The target is MARPU_16705, a UPF0250 family protein from Pseudomonadota. The site combines a surface of strands with adjoining loops, and the binder is an antibody Fv. Nothing here is measured in a laboratory: all structures and effects are computer predictions.

Target sequence: MSDSEETLLEFPCRFPIKAMGRASDDFQTLVVDIVERHAPGVEATAISTRPSNGGKWLAVTVTIEAHSKAQLDAIYAELTAHERVVWAL

Starting design: VH: QVQLVQSGAEVKKPGSSVKVSCKASGYTSTKSYYHWVRQAPGQGLEWIGYINSGTGGTEYNQNFKDKATITADESTNTAYMELSSLRSEDTAFYFCARAHGKYEYWGQGTTVTVSS VL: DIQLTQSPSSLSASVGDRVTMSCKSSQSLLYSKDGYIPLAWYQQKPGKAPKLLIYWANKLESGVPSRFSGSGSGTDFTLTISSLQPEDIATYYCHQERVPMTFGGGTKLEIK

Here is the predicted structure of the unmutated complex.
């Protein structure tokens, strides 16, 4: 999590959450499910998924309307705890 | 449990072709990237290329562009690599690899021997 | 194309030793867009397929003993075994994952 920008956030704000893991057809759903537990109503247009150059990895970005630092902290705690999420930003 | 099972060893004459299969068995996703890697006897590893079985998209090492054709059948969870115009220097072990879940899986390897 | 040069080509060490080996890339391996390093280390034992040990230069693959670690960035990378075990006899390859993908020439590790 970026340290200086996070401390200056004014809520509510649009916040892109990015998670990376191994390429599989269920990884996007996994990331979105985690994010939706804390930020319900994620629209399909708020989700993007991009494979790495060699196709071994996926980067999933979910952009939410964030309402508090506590909400963001909860999302990142769950993402970083999940065995299939290698990196979250 | 996921396994990649490759087809058996092949002995081929120069000028012929061979098609090696790589089947993902067990509980796996049907869309993945399958990579092929060559290892000549006593030598290091050489990347041949990959296929995205979901889109059919491929990328090749330039040295194999005219030698190898990689395909996939999503319905059978199987990737294939065809080597054409075989020469003695194509004698090697050929491996496939893909990911599923949190692990990377490799096939057991297929020996292709090209001799008259 | 990105060439990977491994050194030494062969290395002998005793059980319990700290072992290091080097991989040098002809080009920087940082993907600035995503910020990860597409460099992996593989272990290969005779007659077996390669086994992934380290990905993204320094991330330990699940199920790999913690005595293995990776470090480095840019062009210079190191694989370290903190306390060599008899089962670590193998050839070790670095691998870069930008297309076209390449492997280093390998470091053959022997005990004693």
């Amino acid at each position: 999590m970026s340290d200086s920008e996070e401390t200056l956030l004014e809520f509510p704000c649009r916040f892109p959450i990015k998670a990376m893991g191994r390429a599989s057809d269920d990884f996007q759903t996994l990331v979105v499910d985690i994010v939706e537990r804390h930020a319900p109503g994620v629209e399909a247009t708020a989700i993007s998924t991009r494979p790495s150059n060699g196709g071994k990895w996926l980067a999933v970005t979910v952009t939410i309307e964030a309402h508090s630092k506590a909400q963001l902290d909860a999302i990142y705690a769950e993402l970083t705890a999940h065995e299939r999420v290698v990196w979250a930003l | 449990q996921v396994q990649l099972v490759q087809s058996g060893a092949e002995v081929k004459k120069p000028g012929s072709s061979v098609k090696v299969s790589c089947k993902a068995s067990g509980y796996t996703s049907t869309k993945s990237y399958y990579h092929w890697v060559r290892q000549a006897p006593g030598q290091g590893l050489e990347w041949i290329g990959y296929i995205n079985s979901g889109t059919g998209g491929t990328e090749y090492n330039q040295n194999f562009k005219d030698k190898a054709t990689i395909t996939a059948d999503e319905s059978t969870n199987t990737a294939y690599m065809e080597l054409s115009s075989l020469r003695s220097e194509d004698t090697a072990f050929y491996f496939c690899a893909r990911a599923h879940g949190k692990y990377e899986y490799w096939g057991q390897g297929t020996t292709v021997t090209v001799s008259s | 194309d990105i060439q990977l040069t491994q050194s030494p080509s062969s290395l002998s060490a005793s059980v319990g030793d700290r072992v290091t080996m080097s991989c040098k890339s002809s080009q920087s391996l940082l993907y600035s867009k995503d910020g990860y390093i597409p460099l992996a280390w593989y272990q290969q034992k005779p007659g077996k397929a390669p086994k992934l040990l380290i990905y993204w230069a320094n991330k330990l693959e699940s199920g790999v003993p913690s005595r293995f670690s990776g470090s480095g960035s840019g062009t210079d990378f190191t694989l370290t075994i903190s306390s060599l075990q008899p089962e670590d006899i193998a050839t070790y390859y670095c691998h870069q994952e930008r297309v076209p993908m390449t492997f280093g020439g390998g470091t053959k590790l022997e005990i004693k």

The target's strands contribute Met20, Arg22, Arg50, Trp57, Val86 and Trp87, while its loops supply Ala23 to Asp25, Ser52 to Lys56, Glu83 and Arg84. Binder residues are marked VH or VL and numbered sequentially along each chain. Each round mutates the baseline, the best design so far.

## Round 1: VH 33 and 50, VL 34 and 56

Combining VH Y33F and Y50R with VL D34Y and W56R greatly weakens predicted binding. In the baseline, the VH tyrosines cover target Gly54 and Gly55, VL Asp34 pairs with target Lys18 and Arg50, and VL Trp56 occupies a hydrophobic patch. The variant cannot be placed reliably, and no single mutation can be blamed.

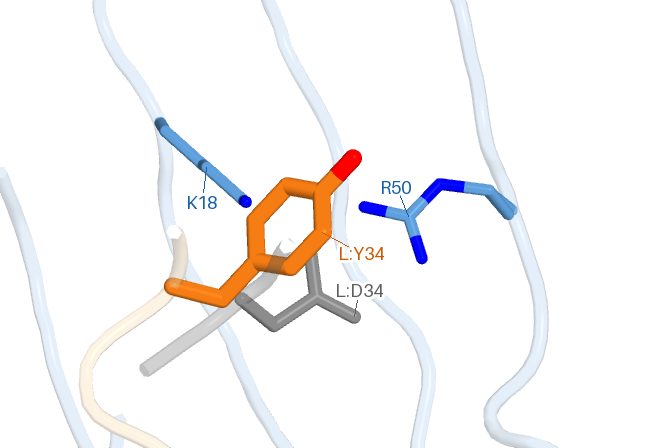
VL D34Y overlaid on the earlier pose near Lys18 and Arg50, with the old side chain gray, the new one orange and target residues blue. The close-ups each come from a single predicted structure, whose polar contacts are dashed; only those that persist from model to model count as bonds in the text.

## Round 2: VH 31 and 102

Relative to the baseline, VH K31E with K102S makes the modelled interaction much weaker. VH Lys31 lies against target Asp25, and VH Lys102 forms a salt bridge with target Glu83. Removing positive charge beside these acids may explain why no dependable pose emerges.

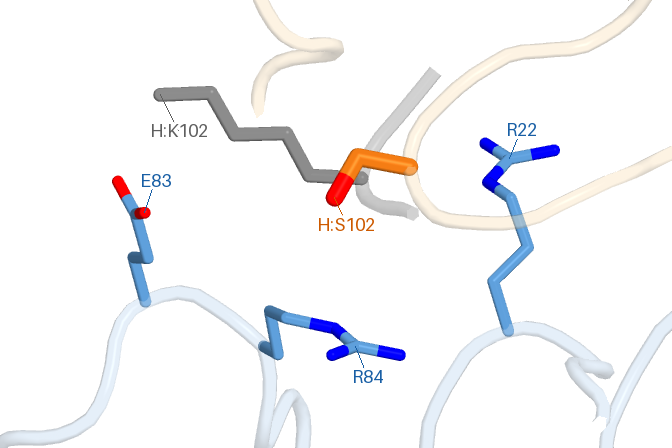
VH K102S with target Arg22, Glu83 and Arg84.

## Round 3: VH 29, 50 and 104, VL 36

With VH S29V, Y50I and E104D plus VL Y36W, predicted binding drops sharply. The set shortens the acid paired with target Lys56, removes a ring from target Gly54 and enlarges the ring against target Met20. VH Ser29 only grazes target Asp25. The resulting pose is too uncertain to interpret.

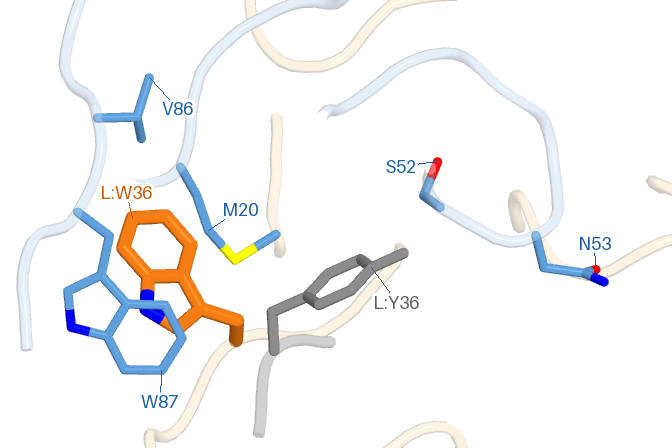
VL Y36W overlaid on the earlier pose near target Met20, Ser52 and Trp87.

## Round 4: VL 34

Judged against the baseline, the VL D34W variant's predicted hold is far looser, with no trustworthy pose. Tryptophan cannot reproduce aspartate's salt bridges to target Lys18 and Arg50. Like the tyrosine in round 1, a bulky neutral ring seems ill suited to these basic neighbours.

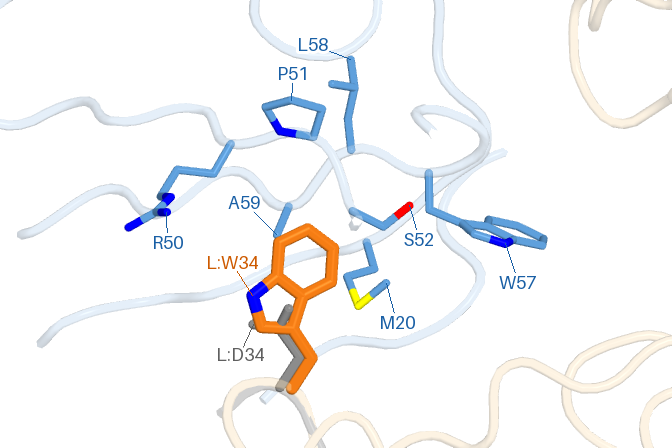
VL D34W with target Met20, Arg50 and Trp57.

## Round 5: VH 99, VL 33, 99 and 101

Together, VH A99I and VL K33D, V99S and M101E strengthen predicted binding. VL K33D removes a positive charge near target Arg50, plausibly relieving repulsion. VH Ile99 meets target Lys56, whereas alanine met Arg22. VL Ser99 loses a backbone hydrogen bond to target Asn53, though VH Tyr50 gains a bond there, and VL Glu101 sits more lightly on that loop than methionine. Credit cannot be divided, and all four mutations enter the baseline.

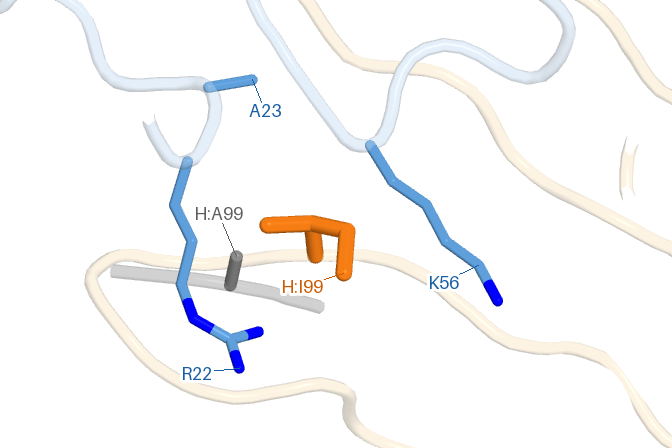
VH A99I with target Arg22, Ala23 and Lys56.

## Round 6: VL 56

Relative to the baseline, VL W56Y makes the predicted interaction much weaker and leaves the pose unresolved. VL Trp56 spans target Met20, Trp57, Val86 and Trp87. Tyrosine is aromatic but smaller, and arginine in round 1 was charged, suggesting that this patch needs the broad nonpolar face of an indole.

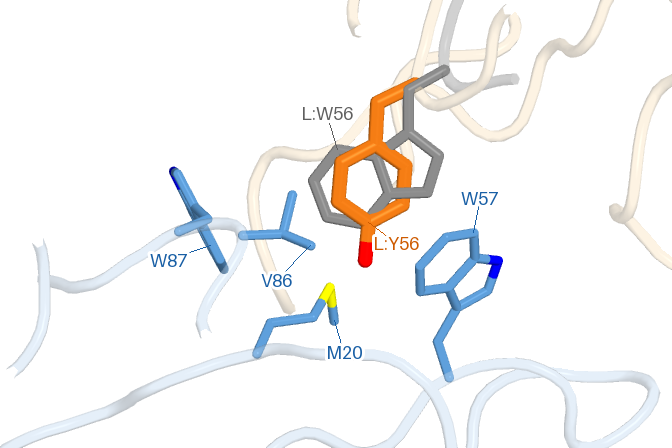
VL W56Y with target Met20, Trp57, Val86 and Trp87.

## Round 7: VH 30

With VH T30S, modelled binding holds steady. Neither residue makes lasting contact with the target, so the lost methyl group probably matters little. The baseline keeps threonine.

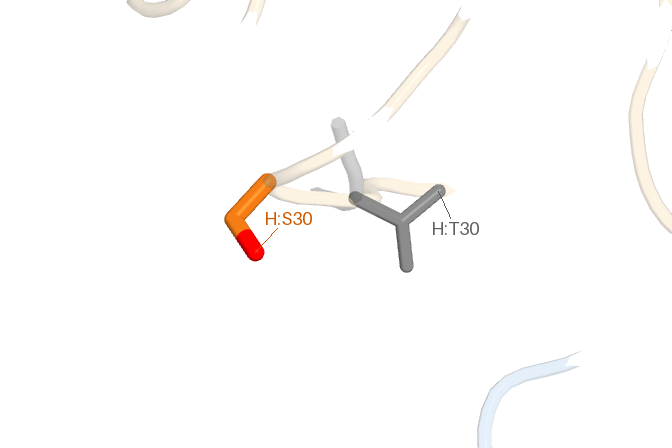
VH T30S, with the old binder overlaid on the new pose and no target residue close enough to draw.

## Round 8: VL 36

The VL Y36V variant's predicted hold is far looser than the baseline's, and its placement is unreliable. VL Tyr36 rests against target Met20, which valine may be too short to reach. Since the larger tryptophan appeared in an unsuccessful set in round 3, fit may matter more than bulk.

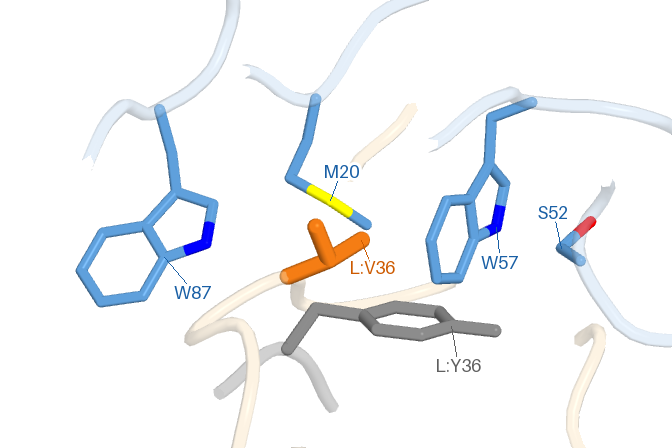
VL Y36V with target Met20, Ser52, Trp57 and Trp87.

## Round 9: VL 32 and 35

VL S32I with G35I strengthens predicted binding. VL Gly35 only brushes target Trp87, whereas isoleucine nestles against both Met20 and Trp87; VL position 32 makes no lasting contact either way. Added hydrophobic burial is a likely explanation, although neither mutation is tested alone. Nearby, VL Asp33 gains a salt bridge to target Arg50 as VL Asp34 loses its bridge to Lys18. Both isoleucines are carried forward.

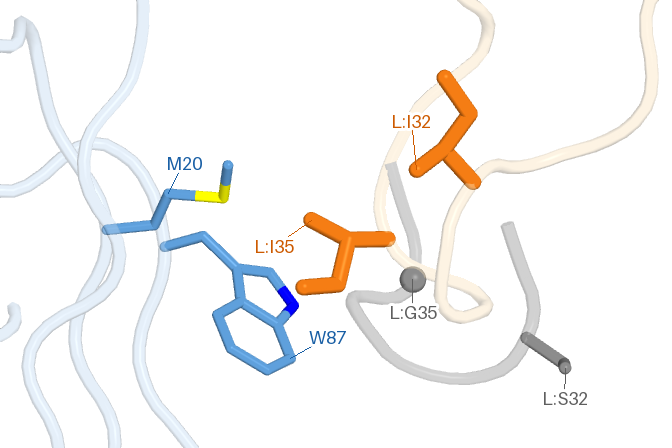
VL G35I and S32I with target Met20 and Trp87.

## Round 10: VH 31

Relative to the baseline, VH K31G makes the computed interaction much weaker. By this stage VH Lys31 has no persistent target contact, nor does glycine, so contacts do not explain the loss. Greater loop flexibility or the missing positive charge might contribute.

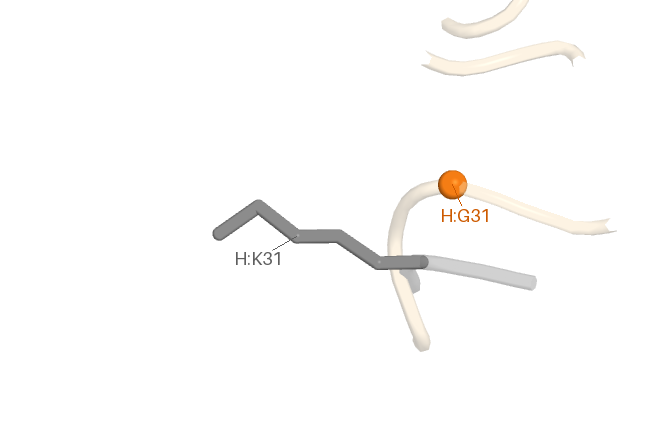
VH K31G, with no target residue close enough to draw.

## Round 11: VH 33, 50 and 101, VL 36

With VH Y33W, Y50F and G101V plus VL Y36H, predicted binding falls steeply. The set alters both rings over target Gly54, adds bulk near target Arg22, Ser24 and Arg84, and puts a smaller, more polar ring by target Met20. Without a credible pose, these effects cannot be separated.

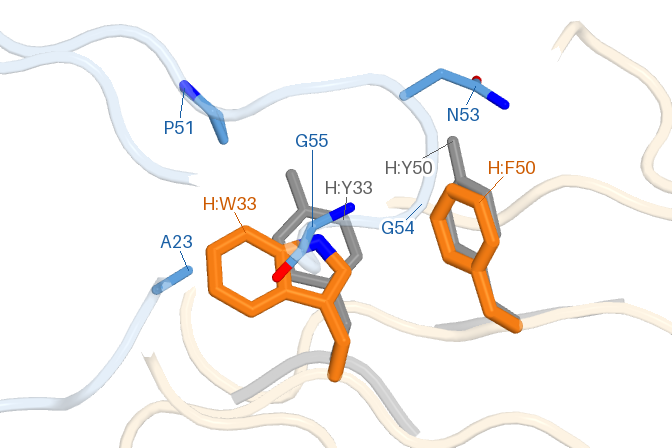
VH Y33W and Y50F overlaid on the earlier pose near target Pro51, Gly54 and Gly55.

## Round 12: VH 28 and 99, VL 36 and 101

Judged against the baseline, a variant with VH T28N and I99L plus VL Y36L and E101Y has a far looser predicted hold. VH position 28 stays clear of the target, and VH Leu99 keeps isoleucine's partners. VL Tyr101 even adds a hydrogen bond to target Asn53. However, VL Leu36 lacks tyrosine's contact with target Trp57, and VL Ile35 leaves Met20. Poorer hydrophobic packing may outweigh the gains.

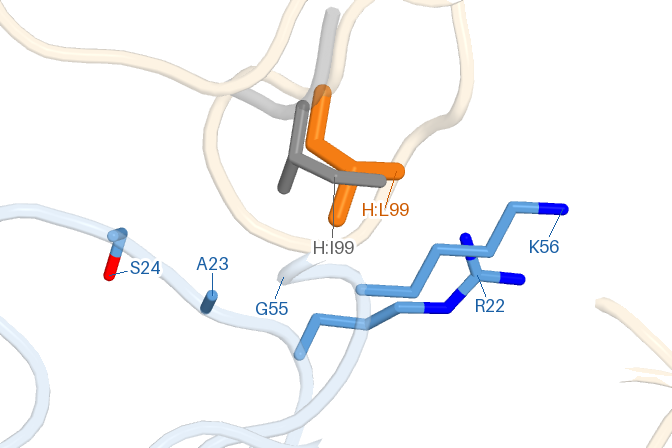
VH I99L with target Arg22, Ala23 and Lys56.

## Round 13: VH 100, VL 33

VH H100Y with VL D33Y greatly weakens predicted binding. VH position 100 engages the target in neither form, while VL Tyr33 forfeits aspartate's salt bridge to target Arg50 and finds no new partner. That loss is the apparent cause, though an indirect VH effect remains possible.

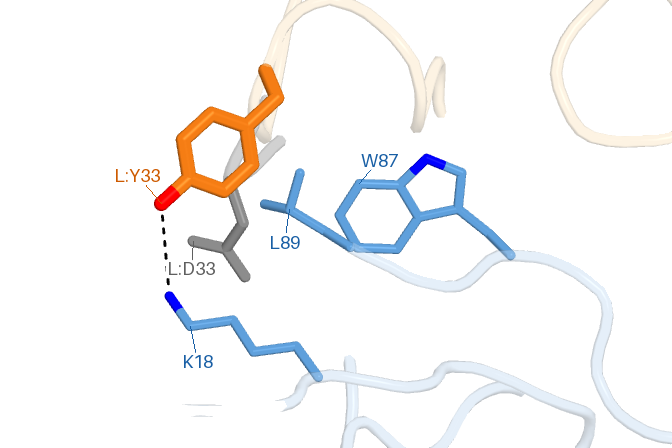
VL D33Y with target Lys18, Trp87 and Leu89, the old binder overlaid on the new pose.

## Round 14: VL 98

Relative to the baseline, VL R98E makes the modelled interaction weaker. Arginine and glutamate both merely skim target Asn53, so contacts offer no explanation for the cost of this charge reversal.

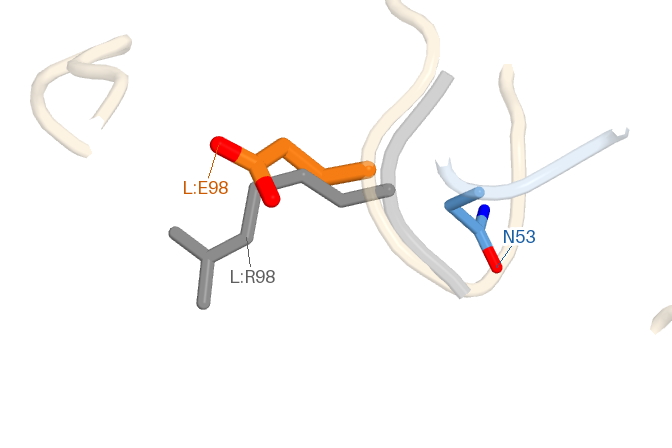
VL R98E with target Asn53.

## Round 15: VL 101

With VL E101P, predicted binding drops. Glutamate lightly touches target Asn53, Gly54 and Lys56, whereas proline loses touch with them. VL Glu97 picks up a salt bridge to Lys56, apparently without compensating. An acid may suit VL position 101 because that lysine is so near.

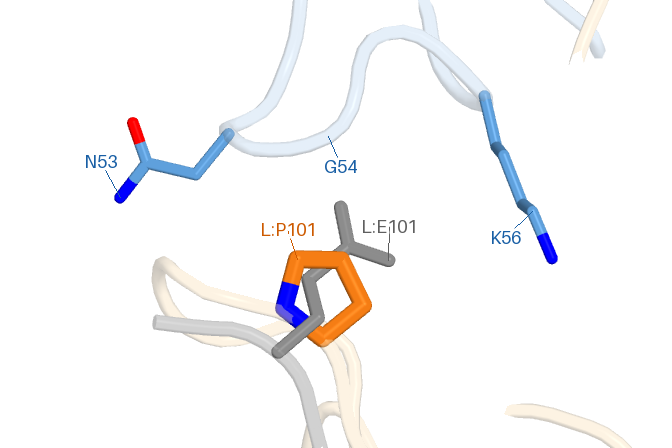
VL E101P with target Asn53, Gly54 and Lys56.

## Round 16: VH 99

Judged against the baseline, the VH I99P variant's predicted hold is firmer. Proline retains contact with target Arg22 and Lys56 and adds Ala23. The backbones of VH Gly101 and Lys102 gain hydrogen bonds to target Ser24 and Arg22, respectively, suggesting that the rigid ring sets CDR-H3 in a favorable shape. Proline joins the baseline.

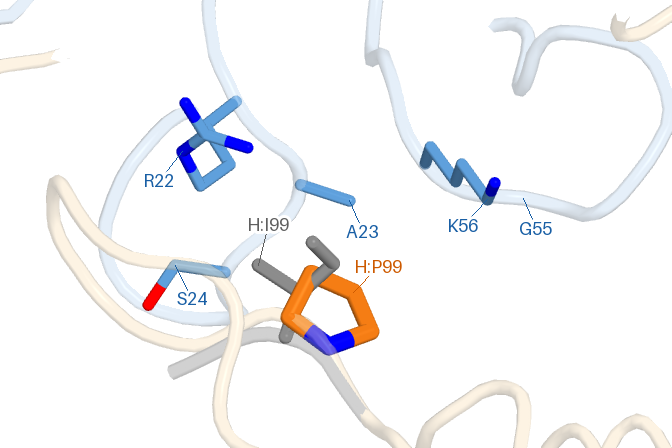
VH I99P with target Arg22, Ala23, Ser24 and Lys56.

## Round 17: VH 101

VH G101D leaves predicted binding essentially unchanged. Aspartate preserves the backbone hydrogen bond to target Ser24 and adds a salt bridge to target Arg84. The cost of stripping water from both charges may cancel the benefit. Glycine stays.

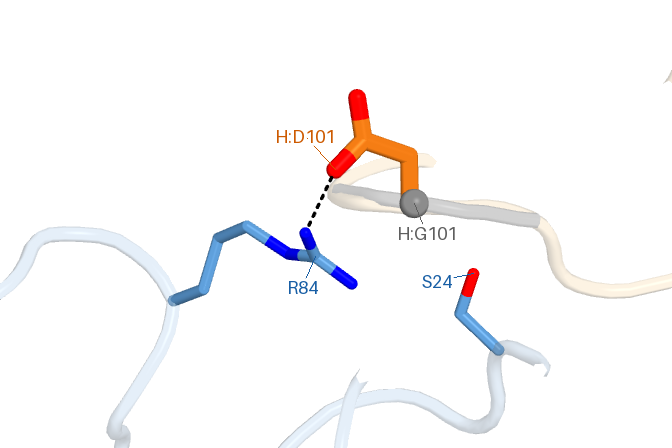
VH G101D with target Ser24 and Arg84.

## Round 18: VH 101 and 102, VL 33 and 61

Relative to the baseline, VH G101D and K102T with VL D33N and E61D make the predicted interaction much weaker. VL Asp61 still pairs with target Arg22, but VH Thr102 loses the salt bridge to target Glu83, and VL Asn33 the one to Arg50. VH Asp101 now bonds to target Ala23. Because G101D alone is neutral, the lost charge pairs are the likelier causes.

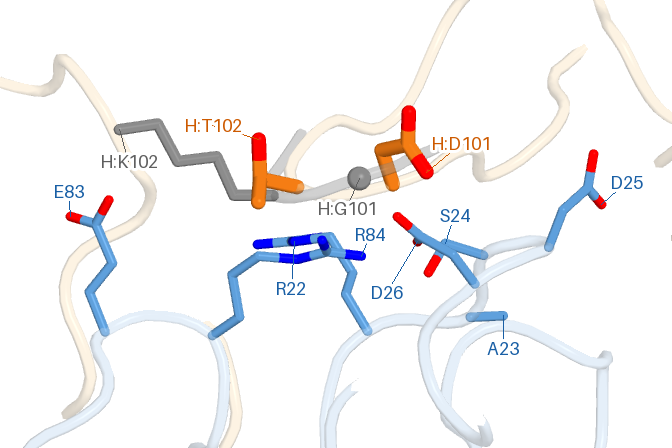
VH G101D and K102T with target Arg22, Ala23, Glu83 and Arg84.

## What the target favors

The best design comes from round 16 and carries VH A99P with VL S32I, K33D, G35I, V99S and M101E. Its predicted binding is far stronger than the starting design's, although the modelled interface is only moderately certain.

Final design: VH: QVQLVQSGAEVKKPGSSVKVSCKASGYTSTKSYYHWVRQAPGQGLEWIGYINSGTGGTEYNQNFKDKATITADESTNTAYMELSSLRSEDTAFYFCARPHGKYEYWGQGTTVTVSS VL: DIQLTQSPSSLSASVGDRVTMSCKSSQSLLYIDDIYIPLAWYQQKPGKAPKLLIYWANKLESGVPSRFSGSGSGTDFTLTISSLQPEDIATYYCHQERSPETFGGGTKLEIK

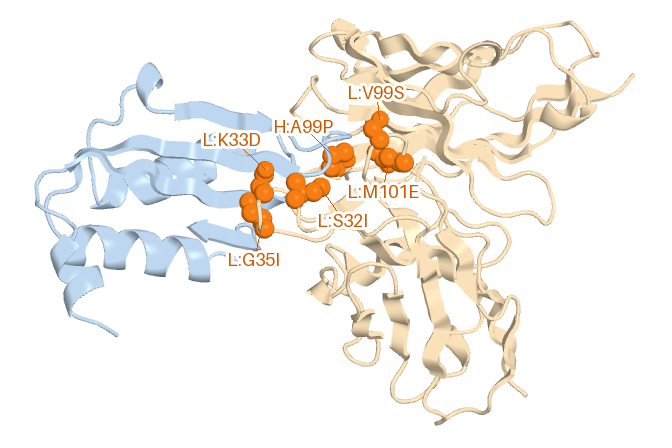
The final complex, with the target pale blue, the binder pale orange and side chains changed from the start as orange spheres.

The predictions favor hydrophobic coverage of target Met20, Trp57, Val86 and Trp87, supplied by VL Trp56, Tyr36, Ile35 and Tyr55. Smaller side chains at VL 56 or 36 are best avoided. Over target Gly54 and Gly55, the design keeps VH Tyr33, Tyr50 and His35; the tyrosines are only ever replaced in combinations, so their individual importance is uncertain.

Around this core, the predictions favor complementary charges: VL Asp33 for target Arg50, VL Glu61 for Arg22, VL Glu101 for Lys56 and VH Lys102 for Glu83. Proline is preferred at VH 99, where it appears to position the backbone for hydrogen bonding, but is disfavored at VL 101. An extra salt bridge to target Arg84 brings no computed gain.

Finally, the predictions argue against a bulky ring at VL 34, glycine at VH 31 and glutamate at VL 98. None of these positions makes a firm contact in the final model, yet a single mutation at each lowers predicted binding.